Interviewer: The target is the alkyl hydroperoxide reductase subunit C/thiol specific antioxidant domain-containing protein from Niastella yeongjuensis.

Target sequence: MVIPSFKLLLVDSINYFDTRDIAKGKPFVIFYYRSNCPYSRALMDEIIKNMASFKNYQFIIATRSPFNQMKSFYTHFKLNKYKNFIAGLDIENVVPEYYNVKGVPFTAIFDNDKKLVCSFTGRIDGKVILNSINPYK

Starting minibinder: MTLRERLRRLAASARRVPLSPEDVARARALAEAGFPDAESRPVFAVTVPDSRDPGRLVTVFFERRDGKIRPLAVLR

Folding the sequences together gives this model.
């Protein structure tokens, strides 16, 4: 199962990132959230606190929250500091429609070939992201 | 109607499509790893690719009760 093509409206409100531009050769994660969700914010905080473990993952930080709330989330977590993060608005509603998302945070994990490994609905322990790709332990 | 109640009605009306016990077991193992006992969410879910039909997904919804996870519903 490969990721469907879609575009994220970036925080400049002008440019888009196209998911077709995600490079193969390393795992990536769709992190789907709502700006006011405590569980979404807690998982983001955990990922950032453990960034040394996540630097080899490309993160697609997607939401359908109002643009101003998405920008507030972006600023609060300083998402511009992390070169492996791409954050934006899923204006076409592709993520919820394709994955039948029933709640947030939603975390979908893809391997080096852009194939879905698994996804989670709910606040997970962030270590499971690492272990889903490399099950040595 | 609650989310749990809606999921049970959906499961009861689901199309008759064989489910891989291995896929459900894999979803359970991921749920155990991803949602430790300290997780207080009443309902959560794991989705894995369908091993018998790779173009499809299997989603298993769980609840945590008495420290154990229990499946509530499976969606295709």

Designer: All the structures and binding effects here are computed predictions, not measurements.

Interviewer: The first step changes the binder with F35S, A45Q and G55S. What do the old residues touch?

Designer: F35, in the second helix, lies against the target stretch from F120 to I124. A45, in the first strand, forms a backbone hydrogen bond with target T121, and loop residue G55 grazes target M1. Predicted affinity decreases sharply, and no reliable bound arrangement emerges. Replacing a broad aromatic side chain with serine is a plausible cause, though the substitutions cannot be separated.

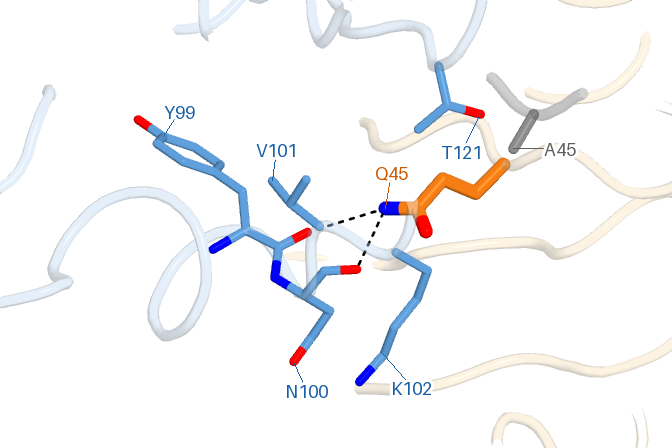
A45Q near target Y99, N100, V101, K102 and T121, with the old side chain gray, the new one orange and target residues blue. Here and below, any dashes link polar atoms that lie close in one sampled model; some don't hold up in repeat predictions, and the text doesn't count them.

Interviewer: What about A33G, P36V and A45G?

Designer: In the second helix, A33 brushes target D125 and V128, while P36 rests on D125. A45 has its bond to target T121. The predicted loss is large, with the binder's placement uncertain. Glycine may loosen both the helix and the strand.

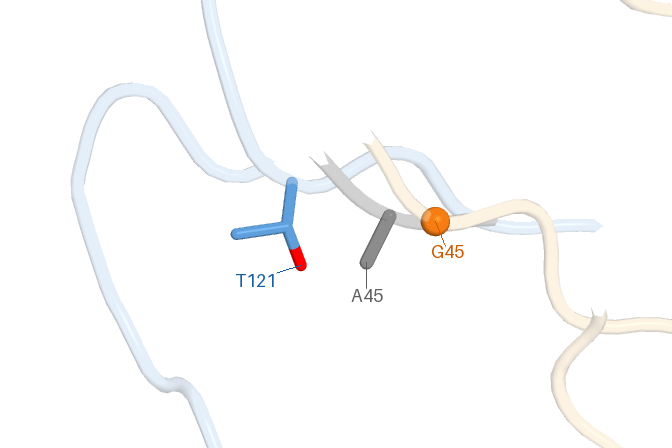
A45G beside target T121.

Interviewer: And A45G alone, at that link to target T121?

Designer: Predicted affinity decreases, again without a dependable placement. Glycine can make the same backbone hydrogen bond, but it is flexible and a poor strand former. I infer that the strand becomes harder to hold in its pairing shape.

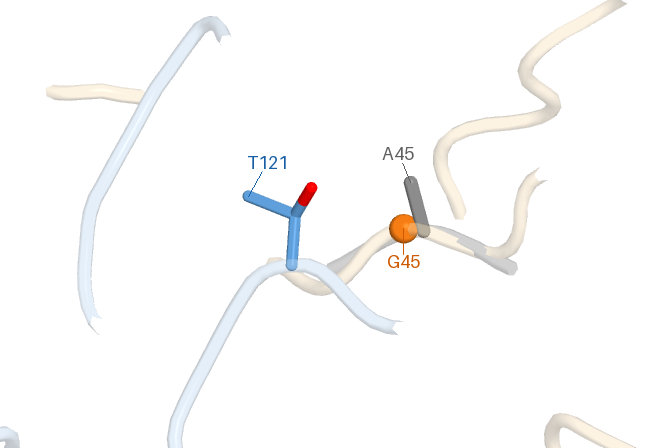
A45G shown with target T121.

Interviewer: Suppose A45G comes with E39P and R41E.

Designer: Both additions are in the loop before the first strand. E39 skims target R123, while R41 lies against target Y39 and hydrogen-bonds to the backbone of target V104. There is a predicted loss, and the binding geometry is unresolved. A45G could account for that, so we learn little about the loop substitutions.

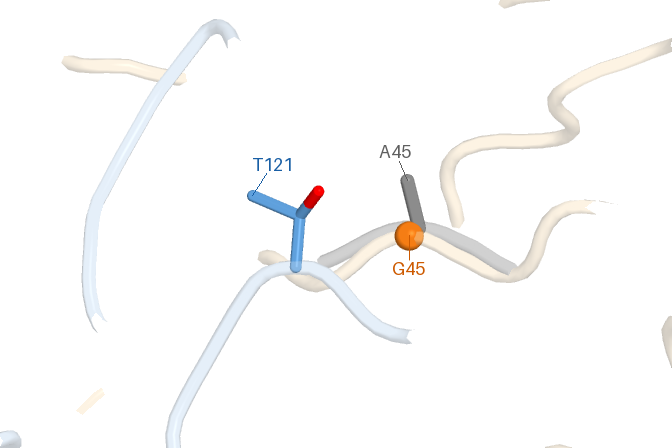
The A45G substitution next to target T121.

Interviewer: Next are L30I, G34I and R41D.

Designer: L30 sits against target C118 and F120, and G34, in the same helix, makes a backbone hydrogen bond with target D125. R41 has the contacts just described. Predicted affinity falls steeply, with no trustworthy complex. Isoleucine branches close to the backbone and may crowd the spot glycine occupies, but that is not isolated.

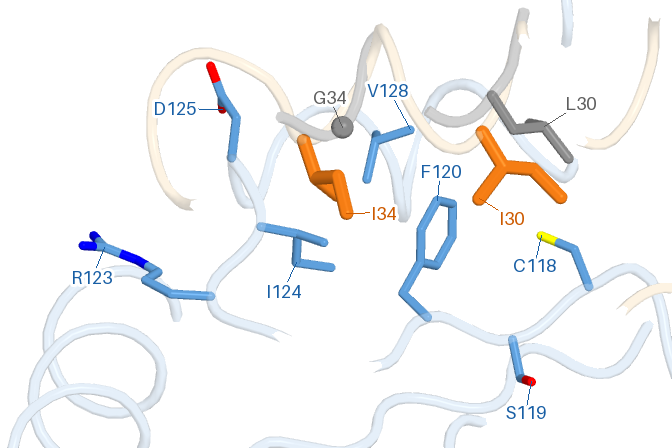
G34I and L30I, overlaid on the earlier design's pose, near target C118, F120, D125 and V128.

Interviewer: What does R41E do alone, given the arginine's contacts with target Y39 and V104?

Designer: It brings a large predicted gain and becomes the best design so far. The glutamate only grazes target Y39, and the bond to V104 is gone, so the contacts do not explain the result. One possibility is that a negative charge suits the neighborhood of target R123 better than a positive one. The earlier acidic substitutions here came with other changes that could have masked such a benefit.

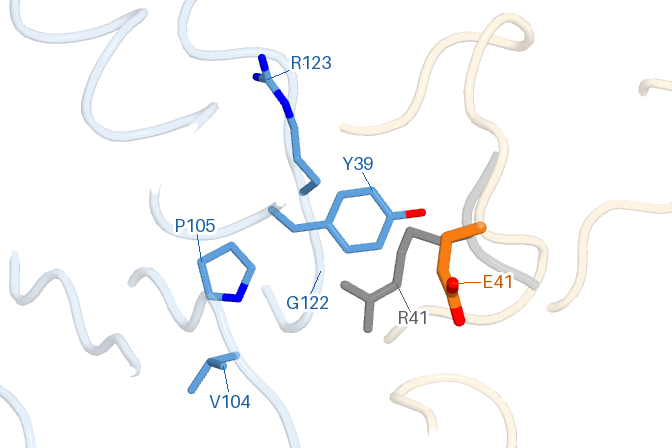
R41E among target Y39, V104, P105, G122 and R123.

Interviewer: With R41E carried forward, how do L7F, A38L and F44V fare?

Designer: L7, in the first helix, leans on target T121, which strand residue F44 touches lightly. A38, in the loop, has no lasting target contact. Predicted affinity decreases. Neither F7 nor L38 holds onto the target, and V44 brushes target T121 and G122. Binder F35 gains contact with T121, while binder P36 shifts from target D125 to R123 and I124. That shift could reflect a less favorable seating of the helix.

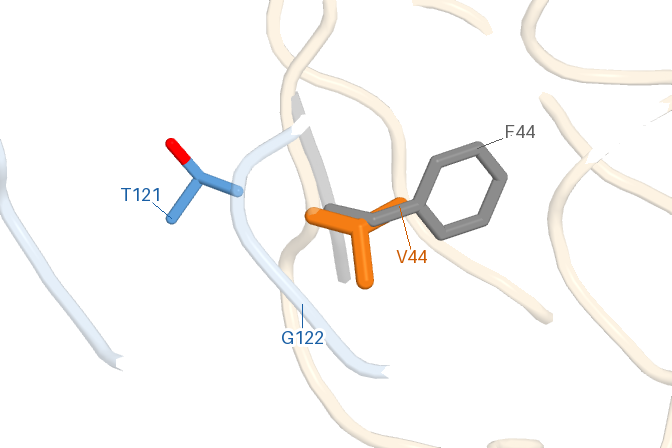
F44V near target T121 and G122.

Interviewer: Now F44V is combined with A33E and D37N.

Designer: F44 grazes target T121, A33 grazes target D125 and V128, and loop residue D37 has no steady partner on the target. Here predicted affinity increases, making this the best design so far. E33 lies against target V128 and N131 and hydrogen-bonds to N131. N37 stays unengaged, V44 brushes target T121 and G122, and binder F35 picks up T121. Glutamate's reach and polar tip offer a plausible explanation, although the gain belongs to the set.

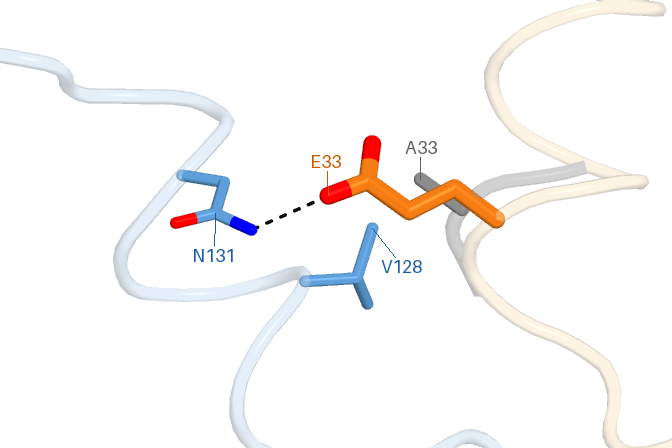
A33E with target V128 and N131.

Interviewer: From that design, what follows from L3Q, E33S and V48I?

Designer: L3, in the first helix, rests on target K102. E33 has its new contacts, and strand residue V48 skims target V117 and C118. A large predicted loss follows. Q3 makes no lasting contact, S33 merely brushes target V128, and I48 touches what valine did. Serine seems too short to reach target N131, and losing the leucine's packing may add to the cost.

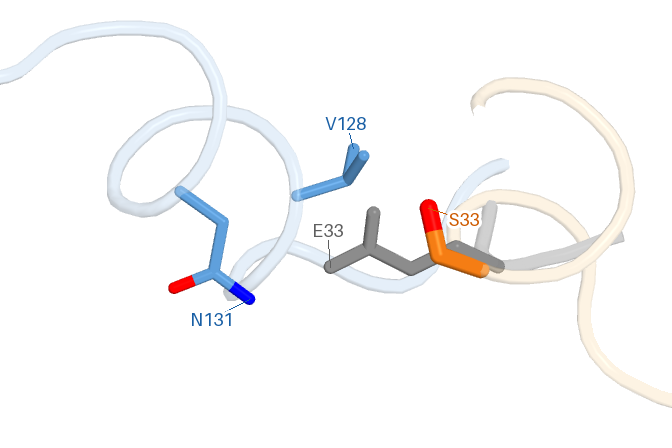
E33S beside target V128 and N131.

Interviewer: Take F35E, E41D and A45G.

Designer: F35 covers target F120 through I124, E41 now rests on target Y39 and G122, and A45 pairs with target T121. Predicted affinity drops a long way, and the binder finds no reliable position. A charge is probably a poor replacement for the ring beside target F120 and I124, and A45G is already unfavorable alone. The shorter acid at position 41 cannot be judged separately.

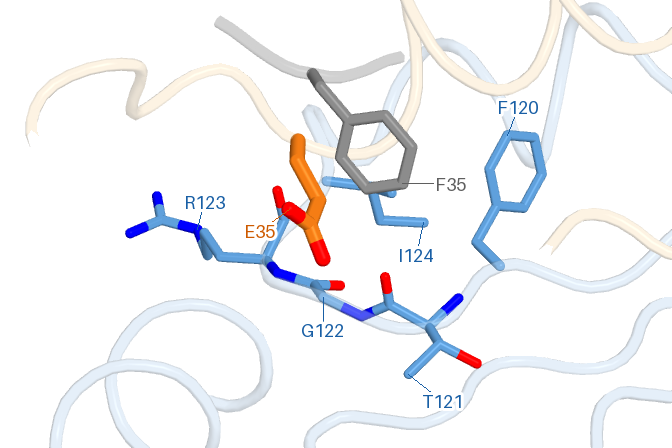
F35E, overlaid on the earlier design's pose, against target F120, T121, G122, R123 and I124.

Interviewer: How about E33P, E39Q and L75M?

Designer: E33 engages target V128 and N131. E39 lightly touches target Y39 and R123, and L75, in the third strand, just reaches target N100. The step gives a large predicted loss and no credible placement. Proline cannot make glutamate's side-chain hydrogen bond, and it may also distort the helix.

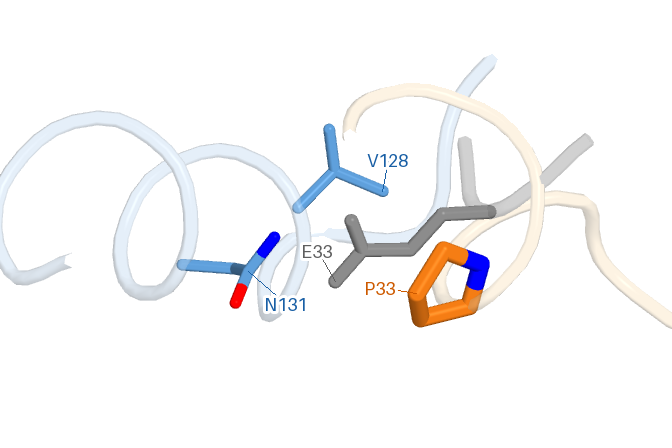
E33P near target V128 and N131.

Interviewer: And R6L, S40D and A45G?

Designer: R6, in the first helix, has no regular target contact. Loop residue S40 hydrogen-bonds to target Y39, and A45 to target T121. Predicted affinity is much lower, with the bound geometry in doubt. Glycine presumably weakens the strand again, and aspartate may not reproduce the serine's bond.

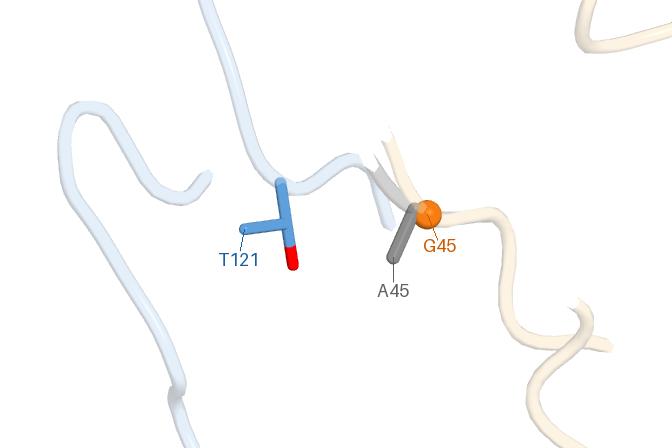
A45G and the neighboring target residue T121.

Interviewer: Another step brings L3I, E39D and T47M.

Designer: L3 lies on target K102, E39 brushes target Y39 and R123, and strand residue T47 makes a backbone hydrogen bond with target S119. The predicted loss is severe, and no convincing complex forms in the model. Threonine favors strands more than methionine does, so the pairing may suffer, though either other substitution could contribute.

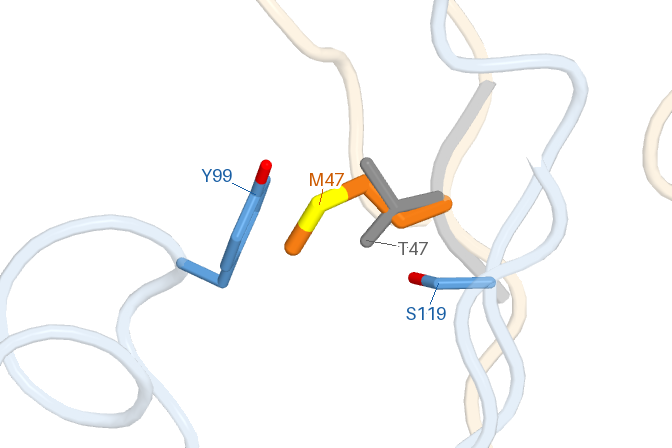
T47M with target Y99 and S119.

Interviewer: What if L3I accompanies E41P and L57M?

Designer: Besides L3's contact with target K102, that affects E41, against target Y39 and G122, and L57, which meets target M1 from the second strand. Predicted affinity decreases greatly, leaving the placement unclear. Proline removes the negative charge and restricts the loop, either of which might matter. L3I appears in both this step and the previous one, so it is also a suspect.

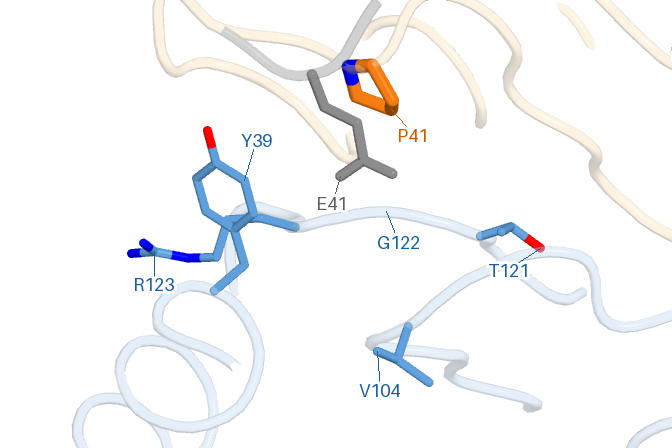
E41P, overlaid on the earlier design's pose, near target Y39, V104, T121, G122 and R123.

Interviewer: Consider L30E, F35V and L57I.

Designer: L30 and F35 both press on target F120, with L30 also against C118 and F35 extending to I124. L57 rests on target M1. This gives a large predicted loss, with no dependable docking. The likely trouble is a charge on a nonpolar patch together with a valine too small to replace the ring.

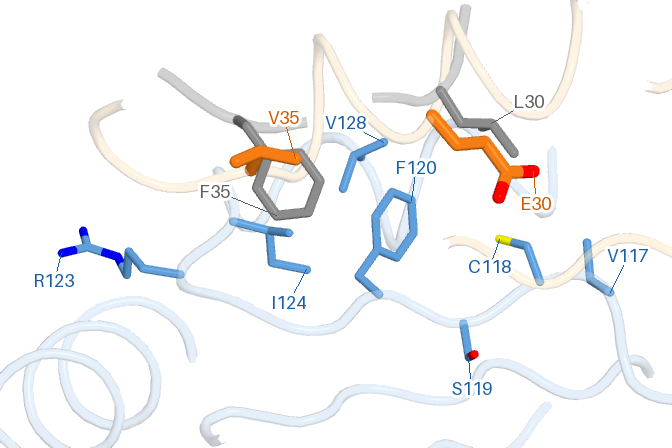
F35V and L30E, overlaid on the earlier design's pose, near target C118, F120, R123 and I124.

Interviewer: What happens with E33Y, E39Y and P49Y?

Designer: E33 holds target V128 and N131, E39 skims target Y39 and R123, and P49, in the first strand, grazes target L116 and V117. Predicted affinity falls markedly, and the binder's position is uncertain. The tyrosines may be too bulky for these sites, and they replace negative charges near target R123 and K127.

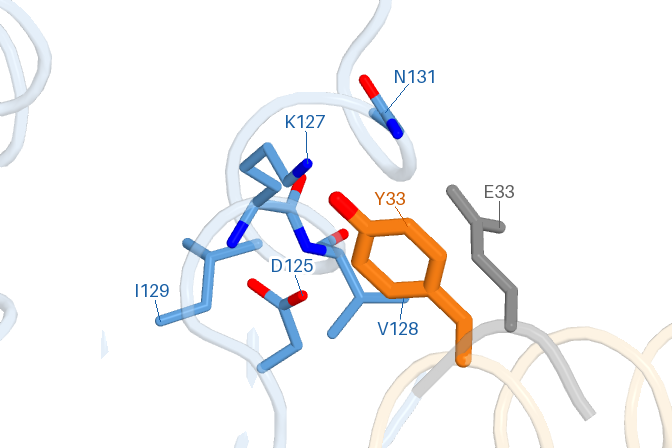
E33Y, overlaid on the earlier design's pose, near target D125, K127, V128, I129 and N131.

Interviewer: Then come A14S, P36A and L57F.

Designer: A14, in the first helix, has no stable target contact. P36 rests on target D125, and L57 on target M1. The result is a predicted gain, so this becomes the best design so far. F57 keeps the contact with M1, while neither S14 nor A36 steadily touches the target. Nearby, binder A38 now lies against target R123 and I124, and binder S40 hydrogen-bonds to the backbone of R123. Removing proline may let the loop settle closer, and phenylalanine may cover M1 better, but neither effect is isolated.

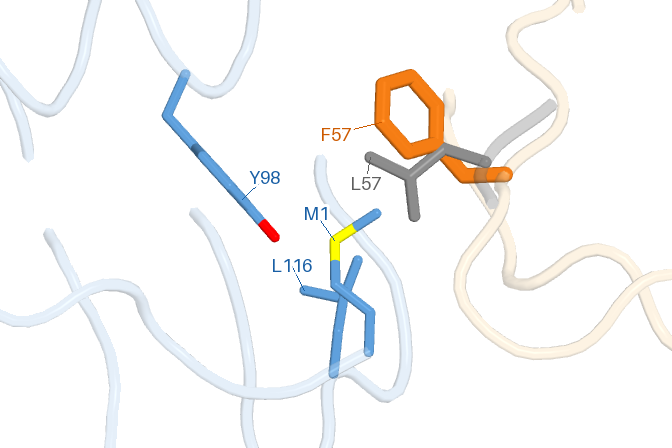
L57F with target M1, Y98 and L116.

Interviewer: On that background, what do L7F, R16S and L72F do?

Designer: L7 in the first helix, R16 in a loop and L72 in the third strand all lack steady target contacts in this design. Predicted affinity decreases substantially, and the binder docks differently. F7 now lies against target C118, F120, V128, N131 and S132, while S16 and F72 stay unengaged. The ring thus occupies surface that the second helix used before, apparently in a poorer overall arrangement.

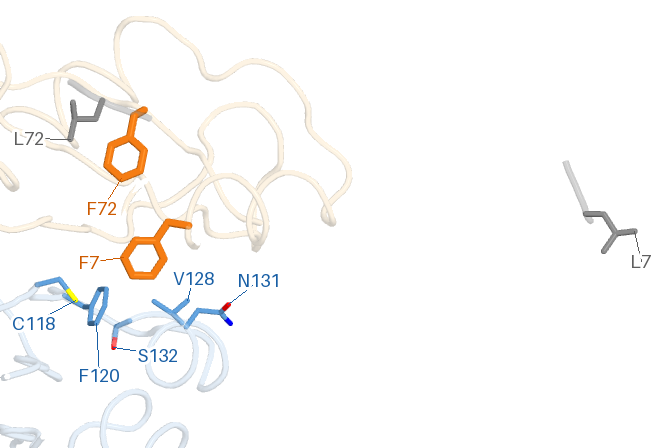
L7F and L72F, with the old binder overlaid on the new pose, and target C118, F120, V128, N131 and S132.

Interviewer: And L7F alone, where the leucine has no steady target contact?

Designer: Predicted affinity is essentially unchanged, and the best design so far stays as it is. F7 has no steady contact either. The previous loss therefore seems to require R16S, L72F or both, possibly acting together with F7.

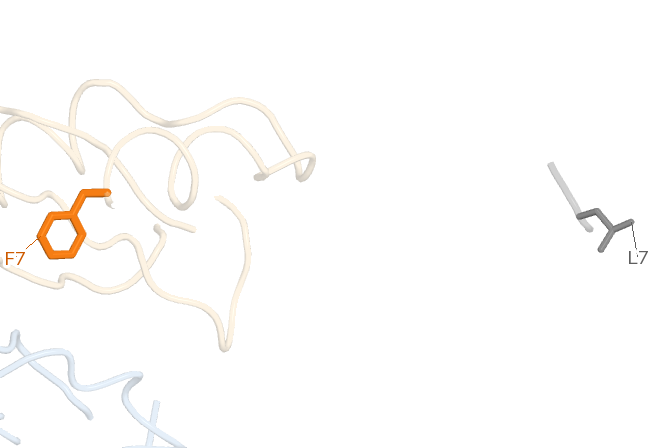
L7F, with the old binder overlaid on the new pose and no target residue close enough to be drawn.

Interviewer: Which design comes out best overall?

Designer: The one carrying A14S, A33E, P36A, D37N, R41E, F44V and L57F. It has a confidently modelled interface and a large predicted gain over the start.

Its sequence is: MTLRERLRRLAASSRRVPLSPEDVARARALAEEGFANAESEPVVAVTVPDSRDPGRFVTVFFERRDGKIRPLAVLR

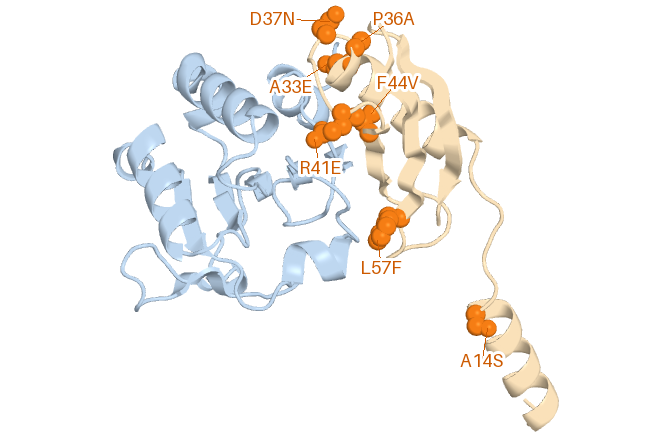
The whole final complex, with the target pale blue, the binder pale orange and side chains that differ from the start as orange spheres.

Interviewer: What does this target want from a binder?

Designer: The predictions favor a firm strand alongside the target's own, with binder A45 and T47 making backbone hydrogen bonds to target T121 and S119. They also favor nonpolar cover around target F120, supplied by binder L30, V46 and the broad ring of F35. Binder P49 on target V117 and binder F57 on target M1 extend that packing.

In the second helix, the favored design keeps a small G34, its backbone bonded to target D125, and a long, polar E33 that reaches target N131. After A36, the loop brings the small A38 and S40 against target R123, and the acidic E39 and E41 against target Y39. Glutamate in place of arginine at position 41 is the only substitution with a predicted gain on its own.

The clearest thing to avoid is glycine at position 45. The predictions also disfavor designs with a smaller or charged residue at 35, a charge at 30, bulk at 34, or proline at 33 or 41, though those warnings all come from combined substitutions.